Mutating a nanobody against a Lactobacillus psittaci SH3b domain-containing protein

The target was an SH3b domain-containing protein from Lactobacillus psittaci.

Target sequence: MPRFDISVNEILKVTNKQGLKVYSSPNGDGKLTGQVLPYGSSWKVSRELNNGYLWLKVGTNQWIIGYENELNK

Starting nanobody, numbered sequentially along the chain: QVQLVETGGGLVQAGGSLRLSCAASGRTISDYPLAWFRQAPGTEREFVALINPEGRTVYADSVKGRFVISRDNDKNMAYLQMNSLKSEDTAIYYCGAFTQEYDDSTGEYDPQQYWGQGTQVTVSS

A model of the two together, with the target as the first chain:
């Protein structure tokens, strides 16, 4: 998948029944924030970044990994 | 900013029913998804049910068909009707409100989550 970093105005719908974990950064130094995006919730996404994984920005220092939303349906 | 208080927990026999309430104050919560989570000793907090502002609901597989989440926006309340209770439903139940708020300083919408202190549900066999 080609690398990219783009600004977007999209809605993420959480389809993972375990919810989505939130990371502080899409880079190697990112950590889990302890937040959860619960199953069935919807979130504004302001940025999509592919750096080897697809990352979706949901807030300041708040990112999710796109493929995790394909799990546990 | 938002305070949530759960009530209605207690001791109940297996097969019985209980209704939990979640009272919100500080802000009207009618525009927010509301959820119930639960936590048994030695486990992580687990998802139970969510209701969207439009009234759409989703449930964990373990409670589907037995539990019903609802909301009363006029009273700023959420509820969890728990039927056919089992011993494995024993846990502290937490109400959560999940928002995405605009931050003027960053120009971004930021997730916020608010939790109550929890109410104990104990199901005796």
């Amino acid at each position: 998948m080609p690398r990219f970093d783009i600004s977007v105005n999209e809605i993420l719908k959480v389809t993972n029944k375990q919810g989505l974990k939130v990371y502080s950064s899409p880079n190697g130094d990112g950590k889990l924030t302890g937040q959860v995006l619960p199953y069935g919730s919807s979130w504004k996404v302001s940025r999509e970044l592919n750096n080897g994984y697809l990352w979706l920005k949901v807030g300041t220092n708040q990112w999710i990994i796109g493929y995790e939303n394909e799990l546990n349906k | 900013q938002v305070q949530l208080v759960e009530t209605g927990g207690g001791l109940v026999q297996a097969g019985g029913s209980l209704r939990l309430s979640c009272a919100a104050s500080g802000r009207t919560i009618s525009d927010y998804p509301l959820a119930w989570f639960r936590q048994a000793p030695g486990t992580e907090r687990e998802f139970v049910a969510l209701i969207n502002p439009e009234g759409r609901t989703v449930y964990a597989d373990s409670v589907k068909g037995r539990f019903v989440i609802s909301r009363d926006n006029d009273k700023n309340m959420a509820y969890l009707q728990m039927n056919s209770l089992k011993s494995e439903d024993t846990a502290i139940y937490y109400c959560g409100a999940f928002t995405q708020e605009y931050d003027d300083s960053t120009g971004e919408y930021d997730p916020q989550q608010y939790w109550g202190q929890g109410t104990q549900v104990t199901v005796s066999s």

All structures and outcomes described here were computed, and none was measured in an experiment.

The first design carried Y109F in the binder's CDR3, where the tyrosine lay against target K44. Predicted binding was reduced, and the starting nanobody remained the current lead. Phenylalanine still touched K44, so the contacts did not explain the loss. Removing the hydroxyl may have left the ring too small or too nonpolar for this spot.

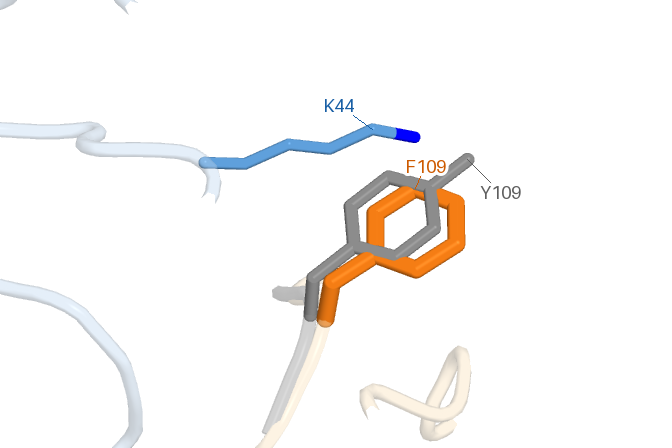
Y109F beside target K44, with the old side chain in gray, the new one in orange and target residues in blue. Dashes in these pictures mark polar contacts in a single prediction; some don't hold up in repeat predictions, and the text doesn't count them.

The next mutation, T99I, replaced a CDR3 threonine that only grazed target W43. Predicted binding was greatly reduced, and the mutation was dropped. The nanobody could not be placed reliably on the target, leaving no contacts to interpret. Possibly the small, polar threonine supported the shape of the loop in a way isoleucine could not.

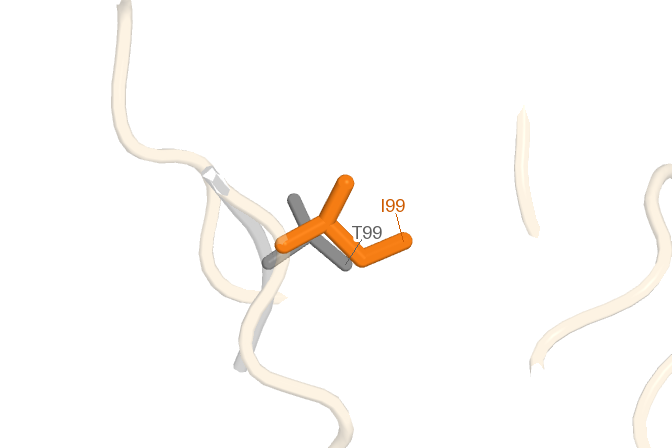
T99I, with no target residue close enough to be drawn.

In CDR2, L50Y changed a leucine that rested on target P38 and G40. The result was a large reduction in predicted binding, so leucine stayed. No dependable model of the complex emerged. Glycine has no side chain and lets a partner come very close, which may have left no room for a tyrosine ring.

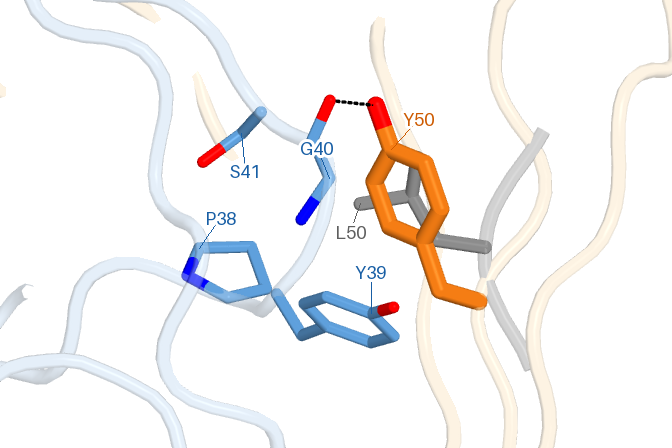
L50Y with target P38, Y39, G40 and S41.

F98H altered a CDR3 phenylalanine that sat against target P38 and W43. Predicted binding was sharply reduced, and the current lead stood. The binding arrangement became uncertain. Proline and tryptophan offer broad, largely nonpolar faces, which the smaller and more polar histidine ring probably suited poorly.

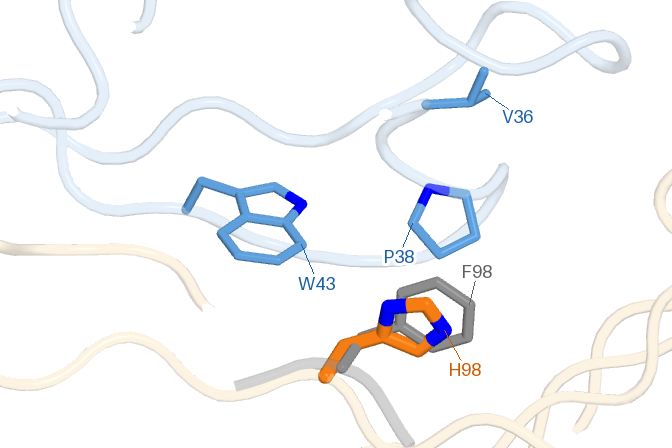
F98H with target V36, P38 and W43.

F98M put methionine in place of the same ring between target P38 and W43. Here too predicted binding was greatly reduced, and phenylalanine was retained. Again the complex could not be modelled with confidence. Methionine is hydrophobic but flexible, so the two substitutions together suggested a need for a large, flat, mostly nonpolar ring.

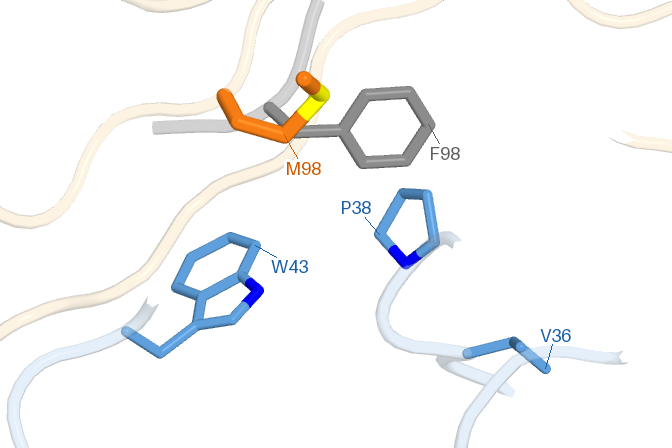
F98M with target V36, P38 and W43.

P33Y changed a CDR1 proline that had no consistent contact with the target. Predicted binding was improved, and this design became the current lead. The tyrosine lay against target S41 and hydrogen-bonded to the backbone of S42, although binder V58 lost touch with target G40. The likely benefit was reach, since a long side chain with a hydrogen-bonding tip could engage a strand that proline had left unused.

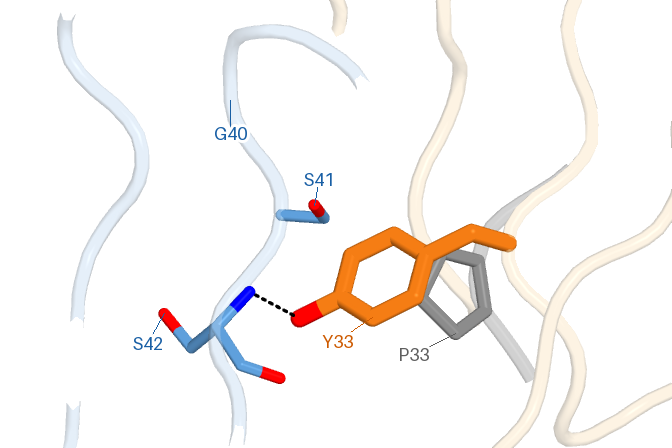
P33Y with target G40, S41 and S42.

With Y33 in place, Y109P exchanged the binder tyrosine beside target K44 for proline. This reduced predicted binding and was not kept. The proline touched target S46 instead of K44, and binder T106 and E108 lost their hydrogen bonds to target T60. Proline both removes the aromatic ring and restricts the backbone, so it may have pulled this stretch of CDR3 out of position.

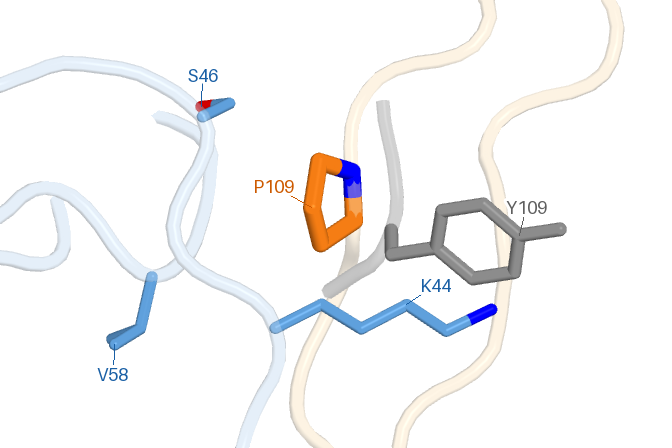
Y109P with target K44, S46 and V58.

Y109W tried tryptophan in place of that tyrosine, next to target K44. Predicted binding was improved, giving a new current lead with both Y33 and W109. The tryptophan kept the K44 contact while its neighbours shifted. Binder E108 gained a hydrogen bond to target S46 and contact with G59, and binder D110 settled against target T60. In exchange, binder Q100 lost its hydrogen bonds to the target backbone at K44 and V58, and E108 lost its bond to the T60 backbone. A broad, electron-rich ring suits lysine's long chain and positive charge, which could explain why tryptophan outdid tyrosine and tyrosine outdid phenylalanine.

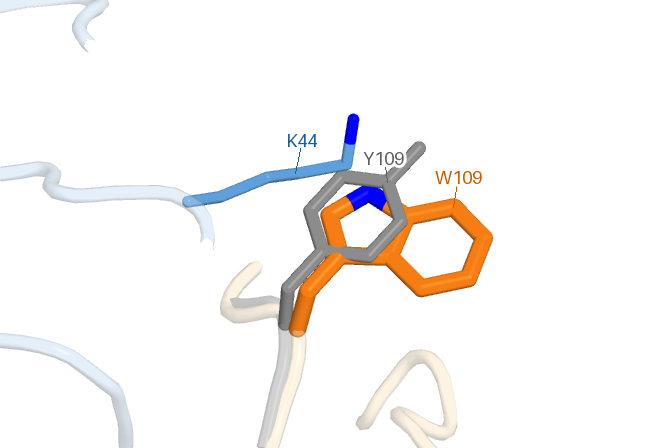
Y109W with target K44.

Further along CDR3, P111T replaced a proline that nestled against target L37, W43, V58 and Q62 and hydrogen-bonded through its backbone to Q35. Predicted binding was essentially unchanged, so the current lead stayed. Threonine touched W43, hydrogen-bonded to the target V58 backbone and used its own backbone to bond with Q62. Binder Q100 regained its bonds to the target backbone, but binder T106 lost its hold on target T60, and E108 left G59. The gains and losses apparently cancelled.

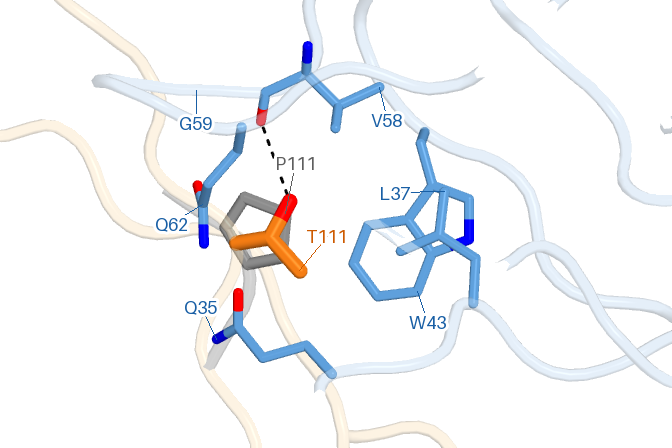
P111T with target Q35, L37, W43, V58, G59 and Q62.

P111A substituted alanine for the same proline, amid target Q35, L37, W43, V58 and Q62. Predicted binding was improved, and A111 joined Y33 and W109 in the current lead. Alanine touched W43, while its backbone hydrogen-bonded to Q35, Q62 and the backbone of target V58. Binder Q100 again recovered its bonds to the target backbone, though E108 lost target S46 and G59, and T106 sat less snugly against target T60. Replacing proline frees a backbone NH to donate a hydrogen bond. Threonine has that NH too, so alanine's advantage probably lay in being small enough to let the two backbones meet.

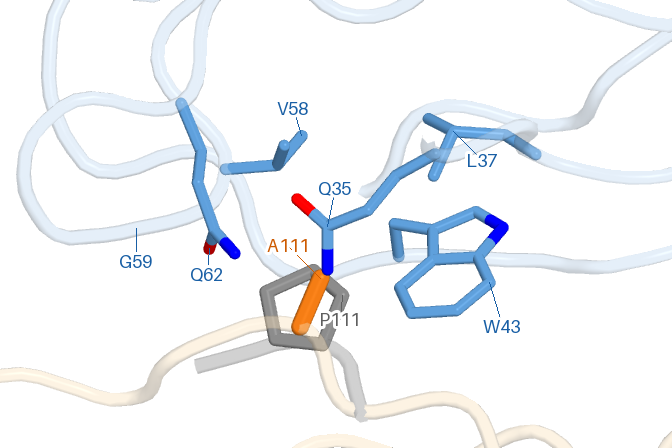
P111A with target Q35, L37, W43, V58, G59 and Q62.

L50V shortened the CDR2 leucine that covered target P38 and G40. Predicted binding was reduced, and the mutation was discarded. Valine reached G40 but not P38, and binder F37 lost target V36. A new hydrogen bond from binder E108 to target S46 did not compensate, nor did the separation of binder K64 from the similarly charged target K17. With tyrosine seemingly too big and valine too short, leucine looked well matched to the space.

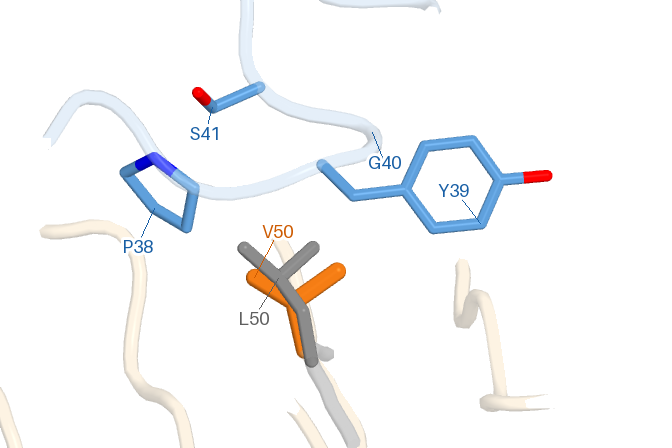
L50V with target P38, Y39, G40 and S41.

The binder's own V58, in CDR2, leaned on target Y39 and was mutated in V58T. Predicted binding was about the same, and valine was kept. Threonine touched both Y39 and G40, binder E108 bonded to target S46, and binder K64 moved away from target K17. Threonine and valine have nearly the same shape, which seemed to matter more here than polarity.

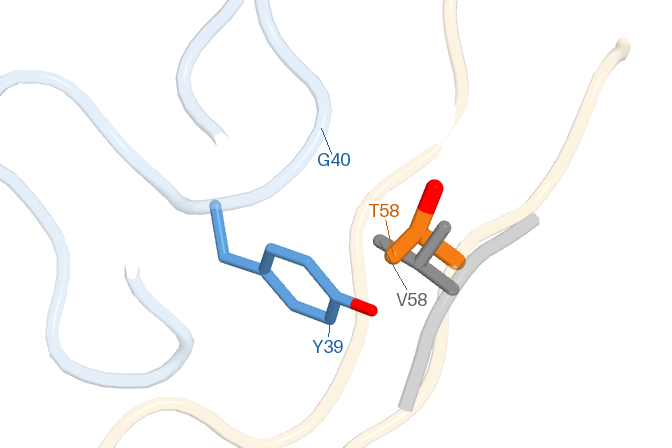
Binder V58T with target Y39 and G40.

D110N removed the charge from a CDR3 aspartate that hydrogen-bonded to both the side chain and backbone of target T60. It left predicted binding effectively unchanged and was not adopted. Asparagine made the same bonds, suggesting that this position relied on hydrogen-bond geometry more than on negative charge.

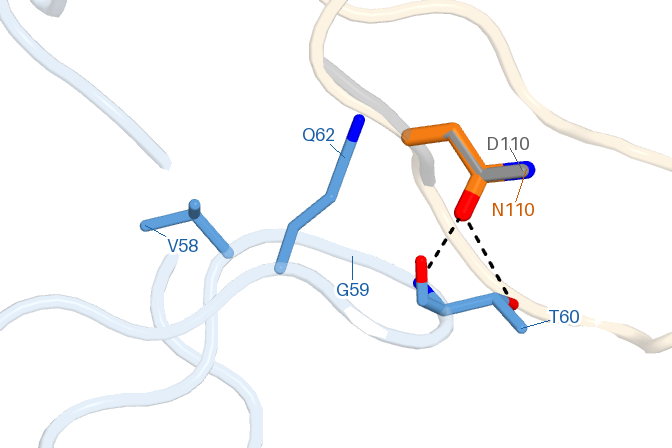
D110N with target V58, G59, T60 and Q62.

Y33R replaced the CDR1 tyrosine that touched target S41 and bonded to the S42 backbone. Predicted binding held roughly steady, and tyrosine remained. Arginine kept the S42 bond without the S41 contact. Elsewhere, binder N52 bonded to the target G40 backbone, T106 closed on target T60 and E108 bonded to target S46, while binder F37 lost target V36. That such different residues performed alike pointed to their shared bond with S42 as the useful feature.

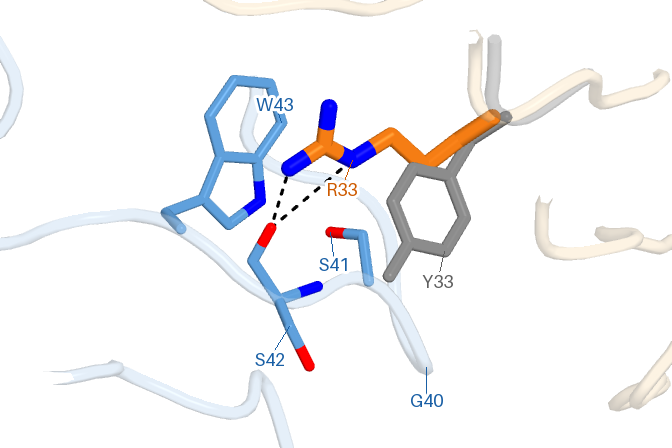
Y33R with target G40, S41, S42 and W43.

Y59V changed a CDR2 tyrosine that only brushed target Y39. There was no appreciable change in predicted binding, and the current lead was retained. Valine was just as marginal a contact, so this side chain probably contributed little to the interface.

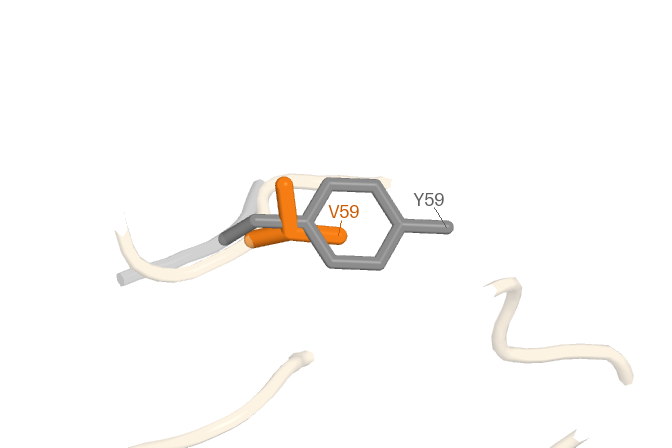
Y59V, with no target residue close enough to be drawn.

F98W enlarged the CDR3 ring lying against target P38 and W43. Predicted binding was largely unchanged, so phenylalanine stayed. Tryptophan preserved both contacts and added a hydrogen bond to the target V36 backbone, with no evident net benefit. Its tolerance, unlike that of histidine or methionine, supported the idea that a large hydrophobic aromatic belonged here.

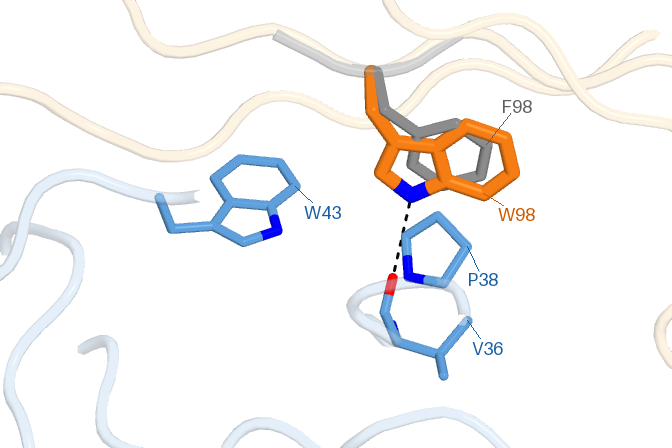
F98W with target V36, P38 and W43.

The best design overall combined P33Y, Y109W and P111A. Its predicted binding was greatly improved over the starting nanobody, and its interface was modelled with confidence.

Final sequence: QVQLVETGGGLVQAGGSLRLSCAASGRTISDYYLAWFRQAPGTEREFVALINPEGRTVYADSVKGRFVISRDNDKNMAYLQMNSLKSEDTAIYYCGAFTQEYDDSTGEWDAQQYWGQGTQVTVSS

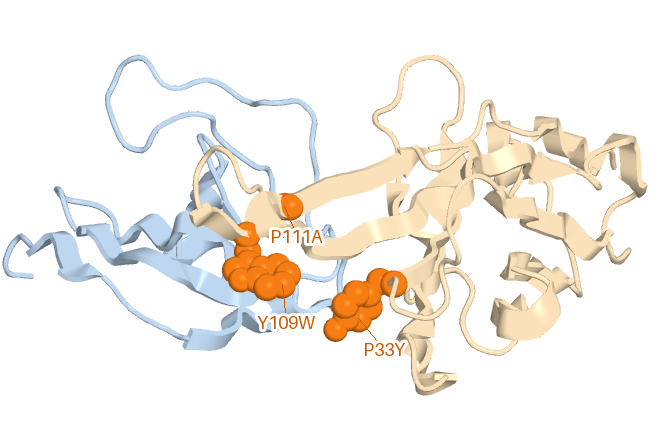
The final complex, with the target in pale blue, the binder in pale orange and the side chains that differ from the start as orange spheres.

The predictions favored a binder that covered the target's nonpolar V36, P38, Y39 and W43 with closely fitted side chains. That meant phenylalanine or tryptophan at binder position 98 and leucine at 50, with framework F37, F47 and W115 completing the surface in the final model. Target K44 was best served by tryptophan at binder position 109.

Around this core, the predictions favored hydrogen bonds, many to the target's backbone. Binder position 33 did well with tyrosine or arginine reaching target S42, position 111 with a small alanine allowing backbone pairing with target V58, and position 110 with aspartate or asparagine facing target T60. Binder Q100 and Q113 also bonded to the target backbone, and salt bridges joined binder E108 to target K57 and binder D61 to target K17, though none of these four binder residues was mutated.

Binder positions 58 and 59 tolerated the substitutions tried. The changes to avoid, according to the predictions, were histidine or methionine at 98, isoleucine at 99, tyrosine or valine at 50, and phenylalanine or proline at 109.